Tuning a nanobody against a bacterial DNA polymerase beta-like domain

The target is a bacterial DNA polymerase beta-like N-terminal domain-containing protein, possibly just one domain of it: MKNSEIAKVFQDIADLLELKGENLFKIRAYQKAARSIEYLPVEVEQLLAENRLKEVPGVGEAITKKLTELLTTGHLDYYEKLKAEFPERKL

The starting nanobody, numbered sequentially rather than by an antibody scheme, is: QVQLVESGGGLVQAGGSLRLSCAASGFTISNYLMAWYRQAPGKQRELVAAIATGGETDYADFVKGRFTISRGNAKNTVYLQMNSLSVEDTAVYYCATWSEDDLSDGPHYWGQGTQVTVSS

The two are predicted to dock like this:
């Protein structure tokens, strides 16, 4: 999975949280992670394999868990559940 | 051990005011994002207001201009001043915070809540 595709998932999460009315600081946490991943000079999968995901700015424990799920299963349950709350909205 | 205890709820007539307090122990509130959430019967818990460590605030759209979140660092307490209350503000109000600097998950700690009931 390319860094740009992963970054889009996290930007989409930020956009859905904004629609849901979540607090701004949580929304910004996902925006920061998406931007950091987008500009990362190394593939995220390589950092996962080396246990170095927390070196990425904006990637803490919770986002590390989400990245691990997305990259190992091709699916992120948190993202799919958020999308299901907004069925009229398409990516 | 992190504890959050809300107080100041009660019965108030529409148009009235209440000030909620959230006394914190086991941590220093100035170092953490603090928030108020509410839950009315049969509804999902929703953000009311949040205050960041640097003092920046965020308010839900329904609150605009009526409520003010603040912190009293000397008392390790977060406040919610609620003015111009209406029946639609009737809910249990919860104080909340995060266990870490990772704001992408949580809130992780919740108070027990304080009931606010607005009568017409």
């Amino acid at each position: 999975m390319k860094n740009s595709e992963i970054a889009k998932v996290f930007q989409d999460i930020a956009d859905l949280l904004e629609l849901k009315g979540e607090n701004l600081f949580k929304i910004r946490a996902y925006q920061k992670a998406a931007r950091s991943i987008e500009y990362l000079p190394v593939e995220v999968e390589q950092l996962l394999a080396e246990n170095r995901l927390k070196e990425v700015p904006g990637v803490g424990e919770a986002i590390t868990k989400k990245l691990t799920e997305l990259l190992t299963t091709g699916h992120l349950d948190y993202y799919e559940k958020l999308k299901a709350e907004f069925p009229e909205r398409k990516l | 051990q992190v504890q959050l205890v809300e107080s100041g709820g009660g019965l108030v007539q529409a148009g009235g005011s209440l000030r909620l307090s959230c006394a914190a122990s086991g941590f220093t509130i100035s170092n953490y994002l603090m928030a108020w959430y509410r839950q009315a019967p049969g509804k999902q818990r929703e953000l009311v207001a949040a205050i960041a460590t640097g003092g920046e605030t965020d308010y839900a759209d329904f609150v605009k201009g009526r409520f003010t979140i603040s912190r009293g660092n000397a008392k390790n307490t977060v406040y919610l001043q609620m003015n111009s209350l209406s029946v639609e503000d009737t809910a249990v109000y919860y104080c909340a915070t995060w266990s870490e600097d990772d704001l992408s998950d949580g809130p992780h700690y919740w108070g027990q809540g304080t009931q606010v009931t607005v009568s017409s």

Every structure here, and every rise or fall in binding, is a computational prediction that no experiment has checked.

What happens when D102S shortens a side chain in the nanobody's CDR3 loop and removes its charge? Predicted binding is reduced. The binder's Asp102 rests against target Ala62, whereas serine finds no lasting contact. Nearby, binder Asp105 leaves Ala62 for a salt bridge with target Lys66, which apparently does not make up the loss. The starting design remains the parent sequence, the one on which the next round builds.

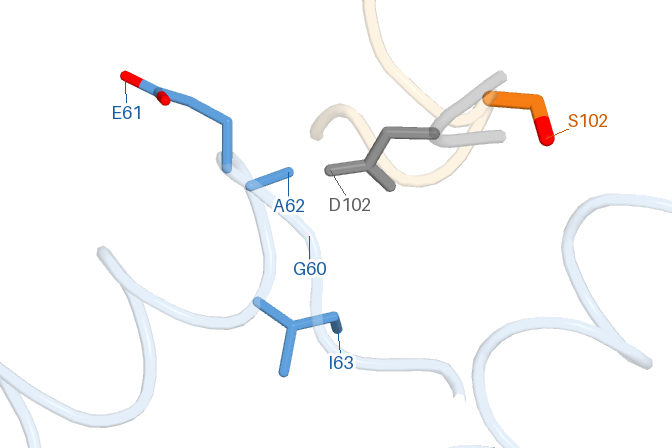
D102S is shown with the old side chain in gray, the new one in orange, and target Gly60, Glu61, Ala62 and Ile63 in blue. Here and below, any dashes link polar atoms that lie close in one sampled model; the discussion ignores those that don't recur across predictions.

How does a charge reversal, D102K, fare together with S104G? The pair comes out behind in the prediction. Binder Lys102 forms a salt bridge with target Glu61. Binder Gly104 keeps the backbone hydrogen bond to target Tyr30 but loses serine's packing against Tyr30 and Ile63. Binder Asp101 also gains backbone hydrogen bonds to target Glu61 and Ala62, while bringing its negative charge close to that glutamate. Lost packing and repulsion may outweigh the new bonds.

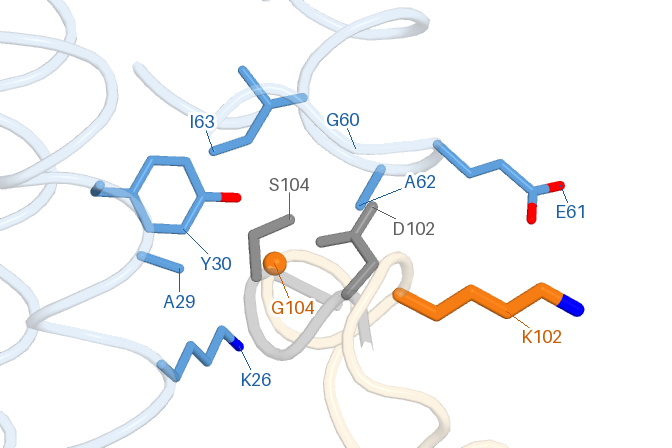
S104G and D102K appear with target Tyr30, Glu61, Ala62 and Ile63.

What if A50V in CDR2 is combined with S104K? Predicted binding is greatly reduced, and the nanobody can no longer be placed reliably on the target. In the parent sequence, Ala50 lies against target Phe25, and Ser104 against target Tyr30 and Ile63. Both replacements are larger, so crowding is plausible at either site.

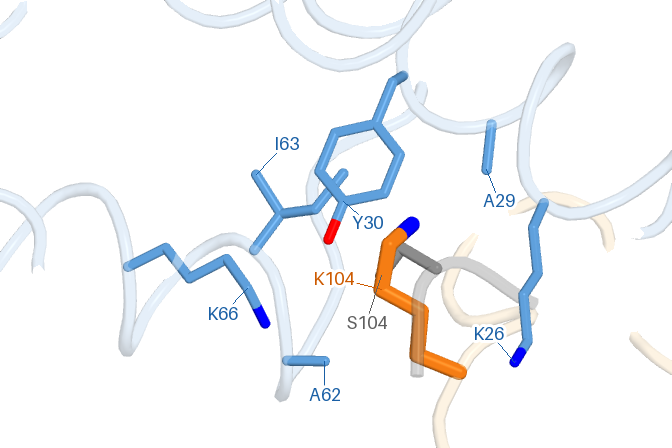
S104K is shown among target Tyr30, Ala62, Ile63 and Lys66.

What do G54D in CDR2 and S104A do together? They come out ahead in the prediction, and both enter the parent sequence. Binder position 54 makes no persistent contact before or after. Binder Ala104, like serine, sits against target Tyr30 and Ile63 and hydrogen bonds to Tyr30 through its backbone. A methyl group may suit these largely nonpolar neighbors better than a side chain bearing a hydroxyl, but the unchanged contacts do not reveal which substitution helps.

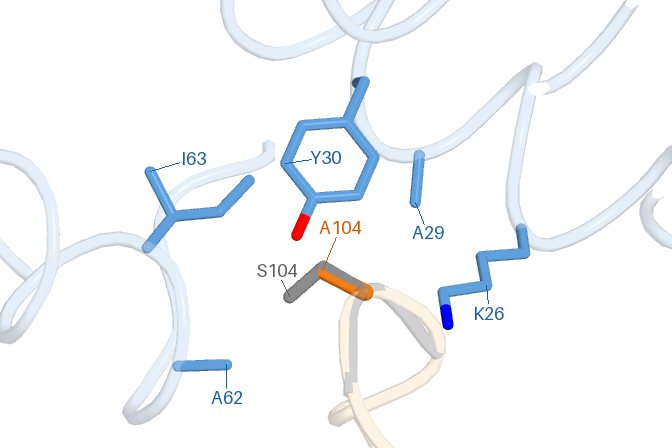
S104A appears beside target Ala29, Tyr30, Ala62 and Ile63.

How does the new parent sequence respond to D58F in CDR2 and W98T in CDR3? The variant falls far behind in the prediction, with no dependable model of the complex. Binder Asp58 normally hydrogen bonds to the backbone of target Leu24 and nestles against Leu24 and Phe25, while binder Trp98 grazes target Asn23. A phenylalanine side chain cannot make that hydrogen bond, which may matter, although losing the tryptophan could also contribute.

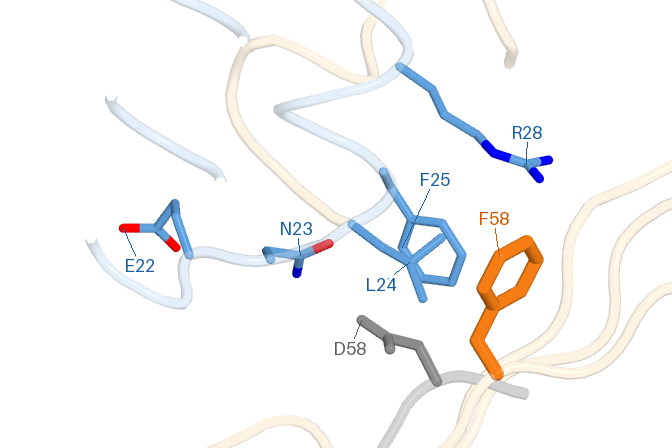
D58F is shown with target Asn23, Leu24, Phe25 and Arg28.

What does E56L, in CDR2, do on its own? It reduces predicted binding. Binder Glu56 both touches target Phe25 and forms a salt bridge with target Arg28. Leucine preserves the contact with the ring but cannot pair with the arginine. Because nothing else is substituted, this is good reason to infer that the salt bridge is useful.

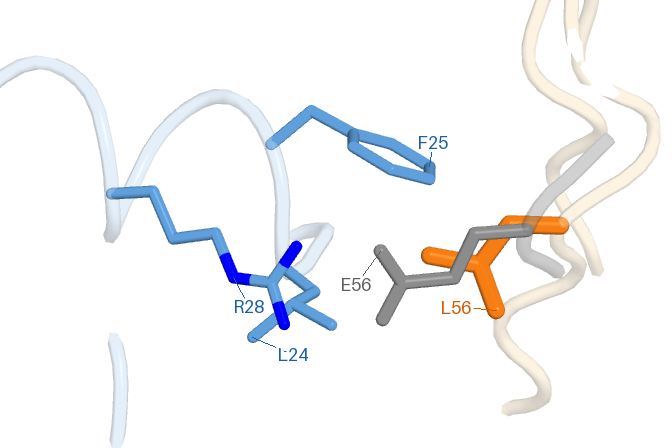
E56L appears next to target Leu24, Phe25 and Arg28.

Where does T57I in CDR2, paired with W98H, leave the design? It comes out behind in the prediction. Binder position 57 only brushes target Phe25 with either side chain, and His98 loses tryptophan's light contact with target Asn23. Elsewhere, the binder's framework Tyr37 loses its hydrogen bonds to target Glu22 and Asn23, and binder Ala104 loses its bond to target Tyr30. Binder Asp58 gains a hydrogen bond to Asn23, and binder Leu103 settles against Asn23 and Phe25, but the rearrangement seems a poor trade.

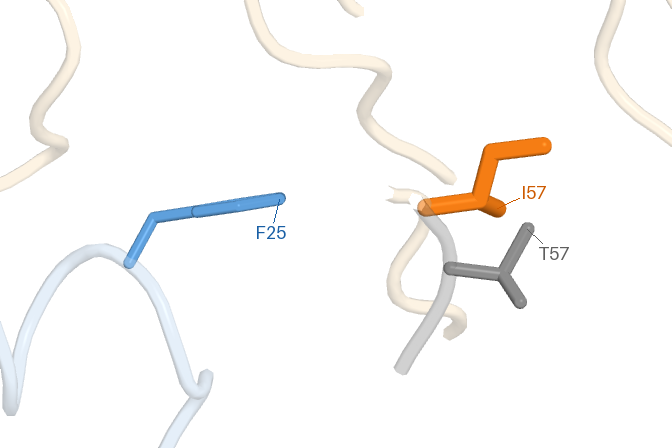
T57I is shown with target Phe25.

What follows from combining D58Y with D102S? Predicted binding drops sharply, and no trustworthy bound arrangement emerges. In this parent sequence, Asp102 only skims target Glu61 and Ala62. D102S alone was a smaller setback in the starting design, so suspicion falls on binder Tyr58, whose ring may not fit where aspartate meets the backbone of target Leu24.

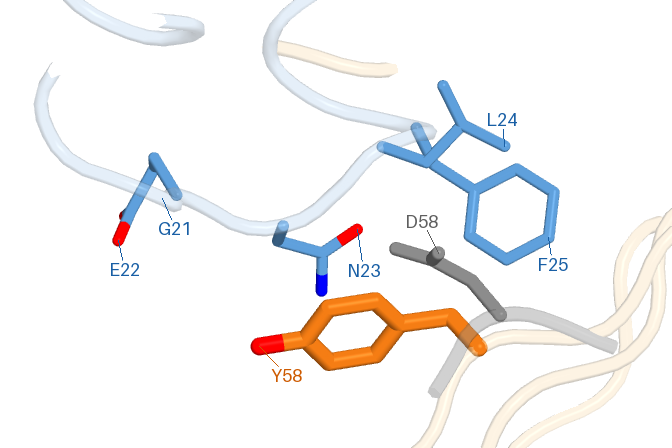
D58Y appears with target Glu22, Asn23, Leu24 and Phe25.

What if two CDR2 acids become positive, through E56R and D58R? This variant comes out far behind in the prediction, and its position on the target is uncertain. The old contacts suggest why: arginine at binder position 56 would face target Arg28 with a like charge, and arginine at 58 would remove the carboxylate that bonds to the backbone of target Leu24.

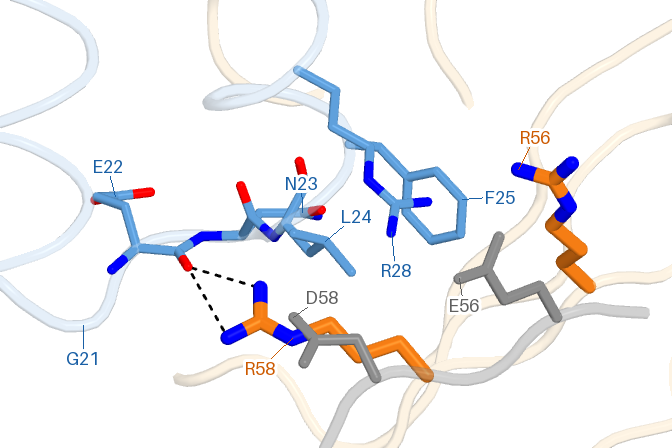
D58R and E56R are shown near target Leu24, Phe25 and Arg28.

How do A52D in CDR2 and L103G in CDR3 fare? Predicted binding is much reduced, leaving no reliable complex to inspect. Binder Ala52 ordinarily lies against target Phe25, while binder Leu103 lightly meets target Phe25, Lys26 and Ala29. Burying a charge against a nonpolar ring is usually costly, and glycine can loosen a loop, so either substitution could be responsible.

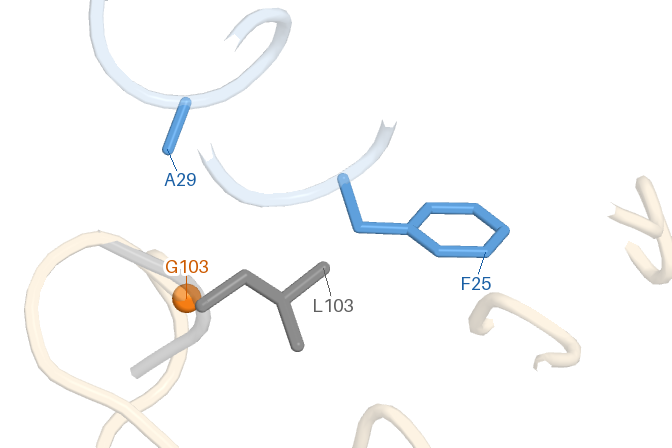
L103G appears beside target Phe25 and Ala29.

What is the effect of E56W together with L103D? The prediction puts the pair far behind, without settling on how the proteins meet. Tryptophan at binder position 56 adds bulk and cannot form the salt bridge to target Arg28. Aspartate at binder position 103 would bring a charge near target Phe25 and Ala29. Both are plausible costs, and this round cannot separate them.

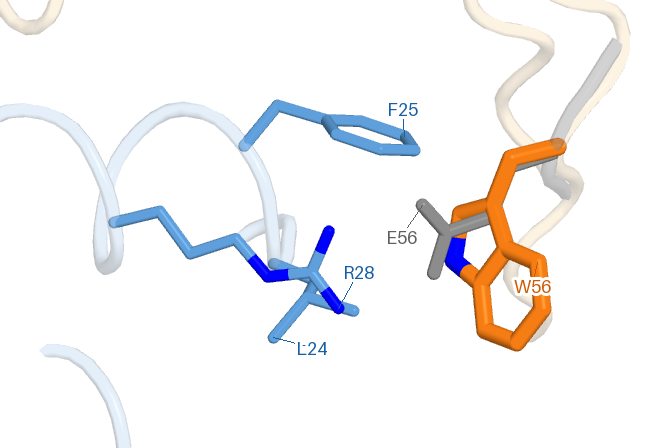
E56W is shown with target Leu24, Phe25 and Arg28, with the variant laid onto the parent's pose.

What happens when D105A alone removes an acid from CDR3? Predicted binding is improved, and the substitution joins the parent sequence. Binder Asp105 leaned on target Ala62, whereas alanine makes only glancing contact with Ala62 and target Lys26. Binder Asp102 now rests against target Glu61, and binder Ala104 gives up its backbone hydrogen bond to target Tyr30. The smaller, neutral residue may let the loop seat itself better, so a position can help even as its own contact shrinks.

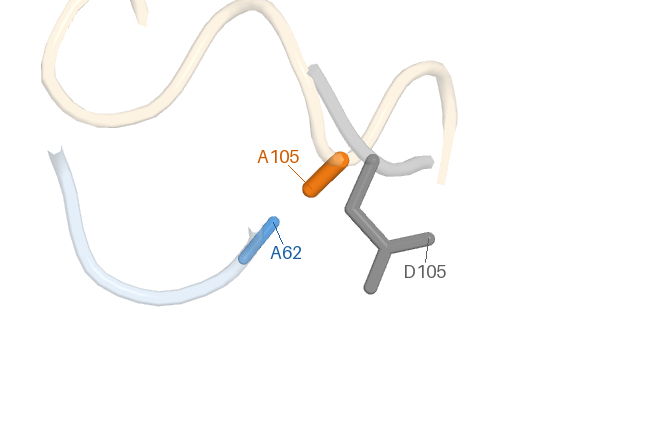
D105A appears next to target Ala62.

How does the design take E56D and D58P? It comes out far behind in the prediction, with no convincing placement on the target. Aspartate keeps the charge at binder position 56 but may be too short to reach target Arg28. Proline at binder position 58 constrains the backbone and has no side-chain group to hydrogen bond with target Leu24. Either could disturb CDR2.

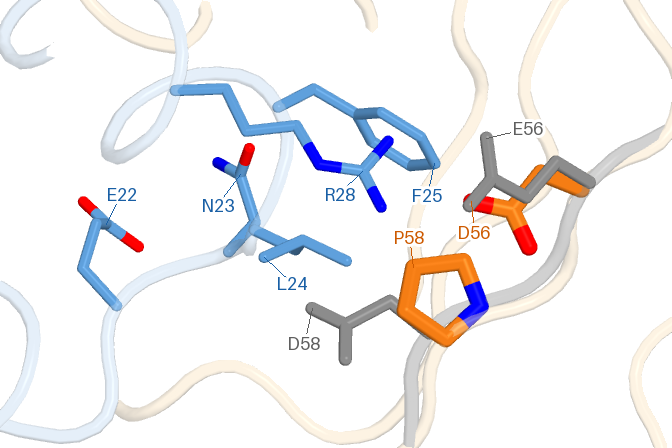
D58P and E56D are shown with target Leu24, Phe25 and Arg28, with the variant overlaid on the parent's pose.

What comes of A52E combined with A105D, which restores the CDR3 aspartate? Predicted binding is greatly reduced. Binder Glu52 still lies against target Phe25, binder Asp105 just reaches target Ala62, and binder Ala104 regains its hydrogen bond to target Tyr30. Undoing D105A probably explains part of the loss, and a charge beside the Phe25 ring may explain the rest.

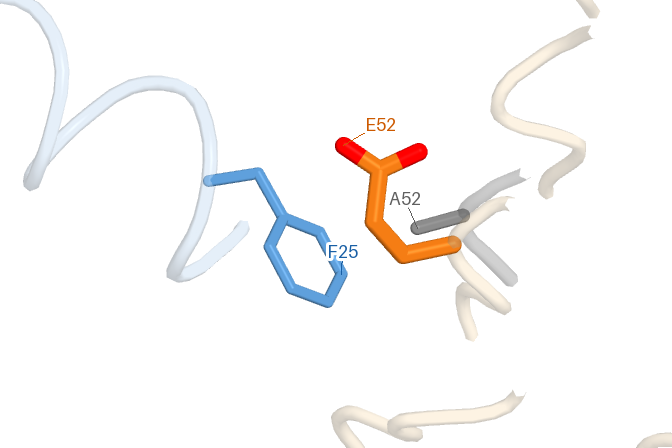
A52E appears with target Phe25.

What do two glutamines in CDR3, L103Q and G106Q, bring? They leave the design far behind in the prediction. Binder Gln103 meets target Phe25 more fully than leucine did, but Gln106 loses glycine's faint contact with target Lys26. Binder Trp98 no longer rests on target Asn23, and binder Asp102 loses its packing with target Ala62 while its charge comes close to target Glu61. A side chain in place of glycine may force the loop into a less suitable shape.

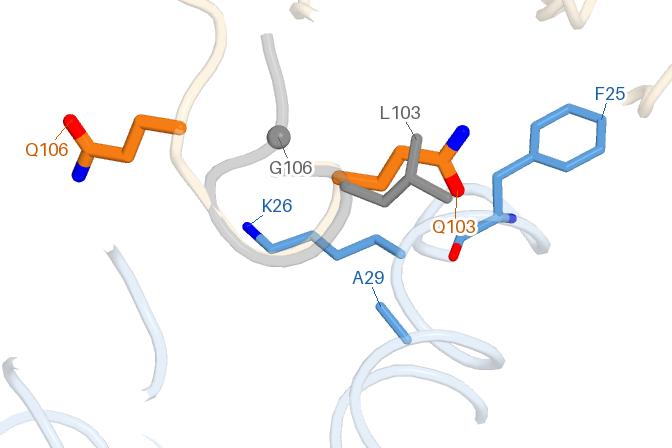
L103Q and G106Q are shown with target Phe25, Lys26 and Ala29.

What if D102G accompanies a return to serine, A104S? Predicted binding falls steeply, and the complex cannot be modelled with confidence. In the current parent sequence, Asp102 lies against target Glu61 and Ala62 and hydrogen bonds to their backbone, while binder Ala104 sits against target Tyr30 and Ile63. Glycine removes the aspartate side chain, and serine returns a hydroxyl to a largely nonpolar spot, so both may contribute.

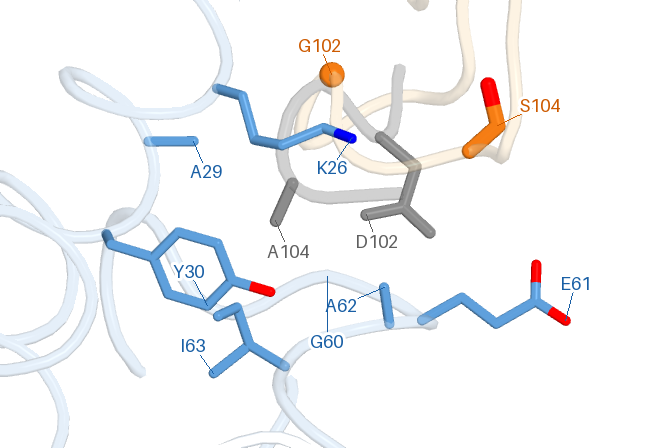
D102G and A104S appear with target Tyr30, Glu61, Ala62 and Ile63.

How does L103Q fare when its CDR3 partner is E100M? This pair comes out ahead in the prediction, and both substitutions are kept. Binder position 100 has no stable target contact as glutamate or methionine, and binder Gln103 brushes target Phe25, Lys26 and Ala29 just as leucine did. The contacts do not explain the gain. The result does suggest that G106Q was the more damaging of the earlier two glutamines.

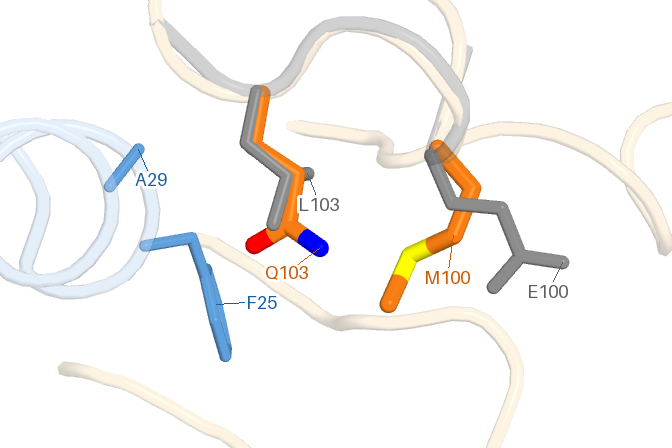
L103Q and E100M are shown with target Phe25 and Ala29.

The best design overall carries G54D, E100M, L103Q, S104A and D105A, has a confidently modelled interface, and comes out far ahead of the start in the prediction: QVQLVESGGGLVQAGGSLRLSCAASGFTISNYLMAWYRQAPGKQRELVAAIATDGETDYADFVKGRFTISRGNAKNTVYLQMNSLSVEDTAVYYCATWSMDDQAAGPHYWGQGTQVTVSS

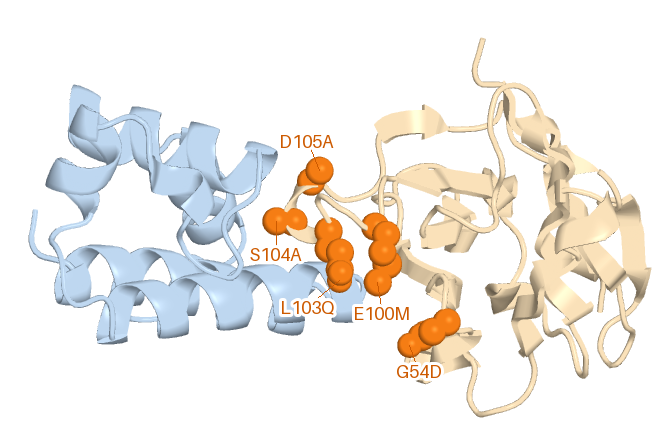
The whole final complex is shown with the target in pale blue, the binder in pale orange, and the side chains that differ from the start as orange spheres.

What, then, does this target want from a binder? The predictions favor a nonpolar seat for target Phe25, built from binder Leu33, Ala50 and Ala52. Beside it, they favor binder Glu56 for its salt bridge to target Arg28, and binder Asp58 for its hydrogen bond to the backbone of target Leu24. Every variant replacing Asp58 falls far behind, though each carries a second substitution. Binder Tyr37 supplies hydrogen bonds to target Glu22 and Asn23, with binder Leu47 and Trp98 also lying against Asn23.

In CDR3, the predictions favor Asp102 against the backbone of target Glu61 and Ala62, a small nonpolar residue at 104 against target Tyr30 and Ile63, alanine over aspartate at 105, and probably glycine at 106. Binder Asp54, Met100 and Gln103 accompany gains but make little or no contact, and their individual value is unknown. Mostly on the evidence of paired substitutions, the predictions argue against acids at binder position 52, added bulk at 50, 104 or 106, and replacing the acids at 56, 58 or 102.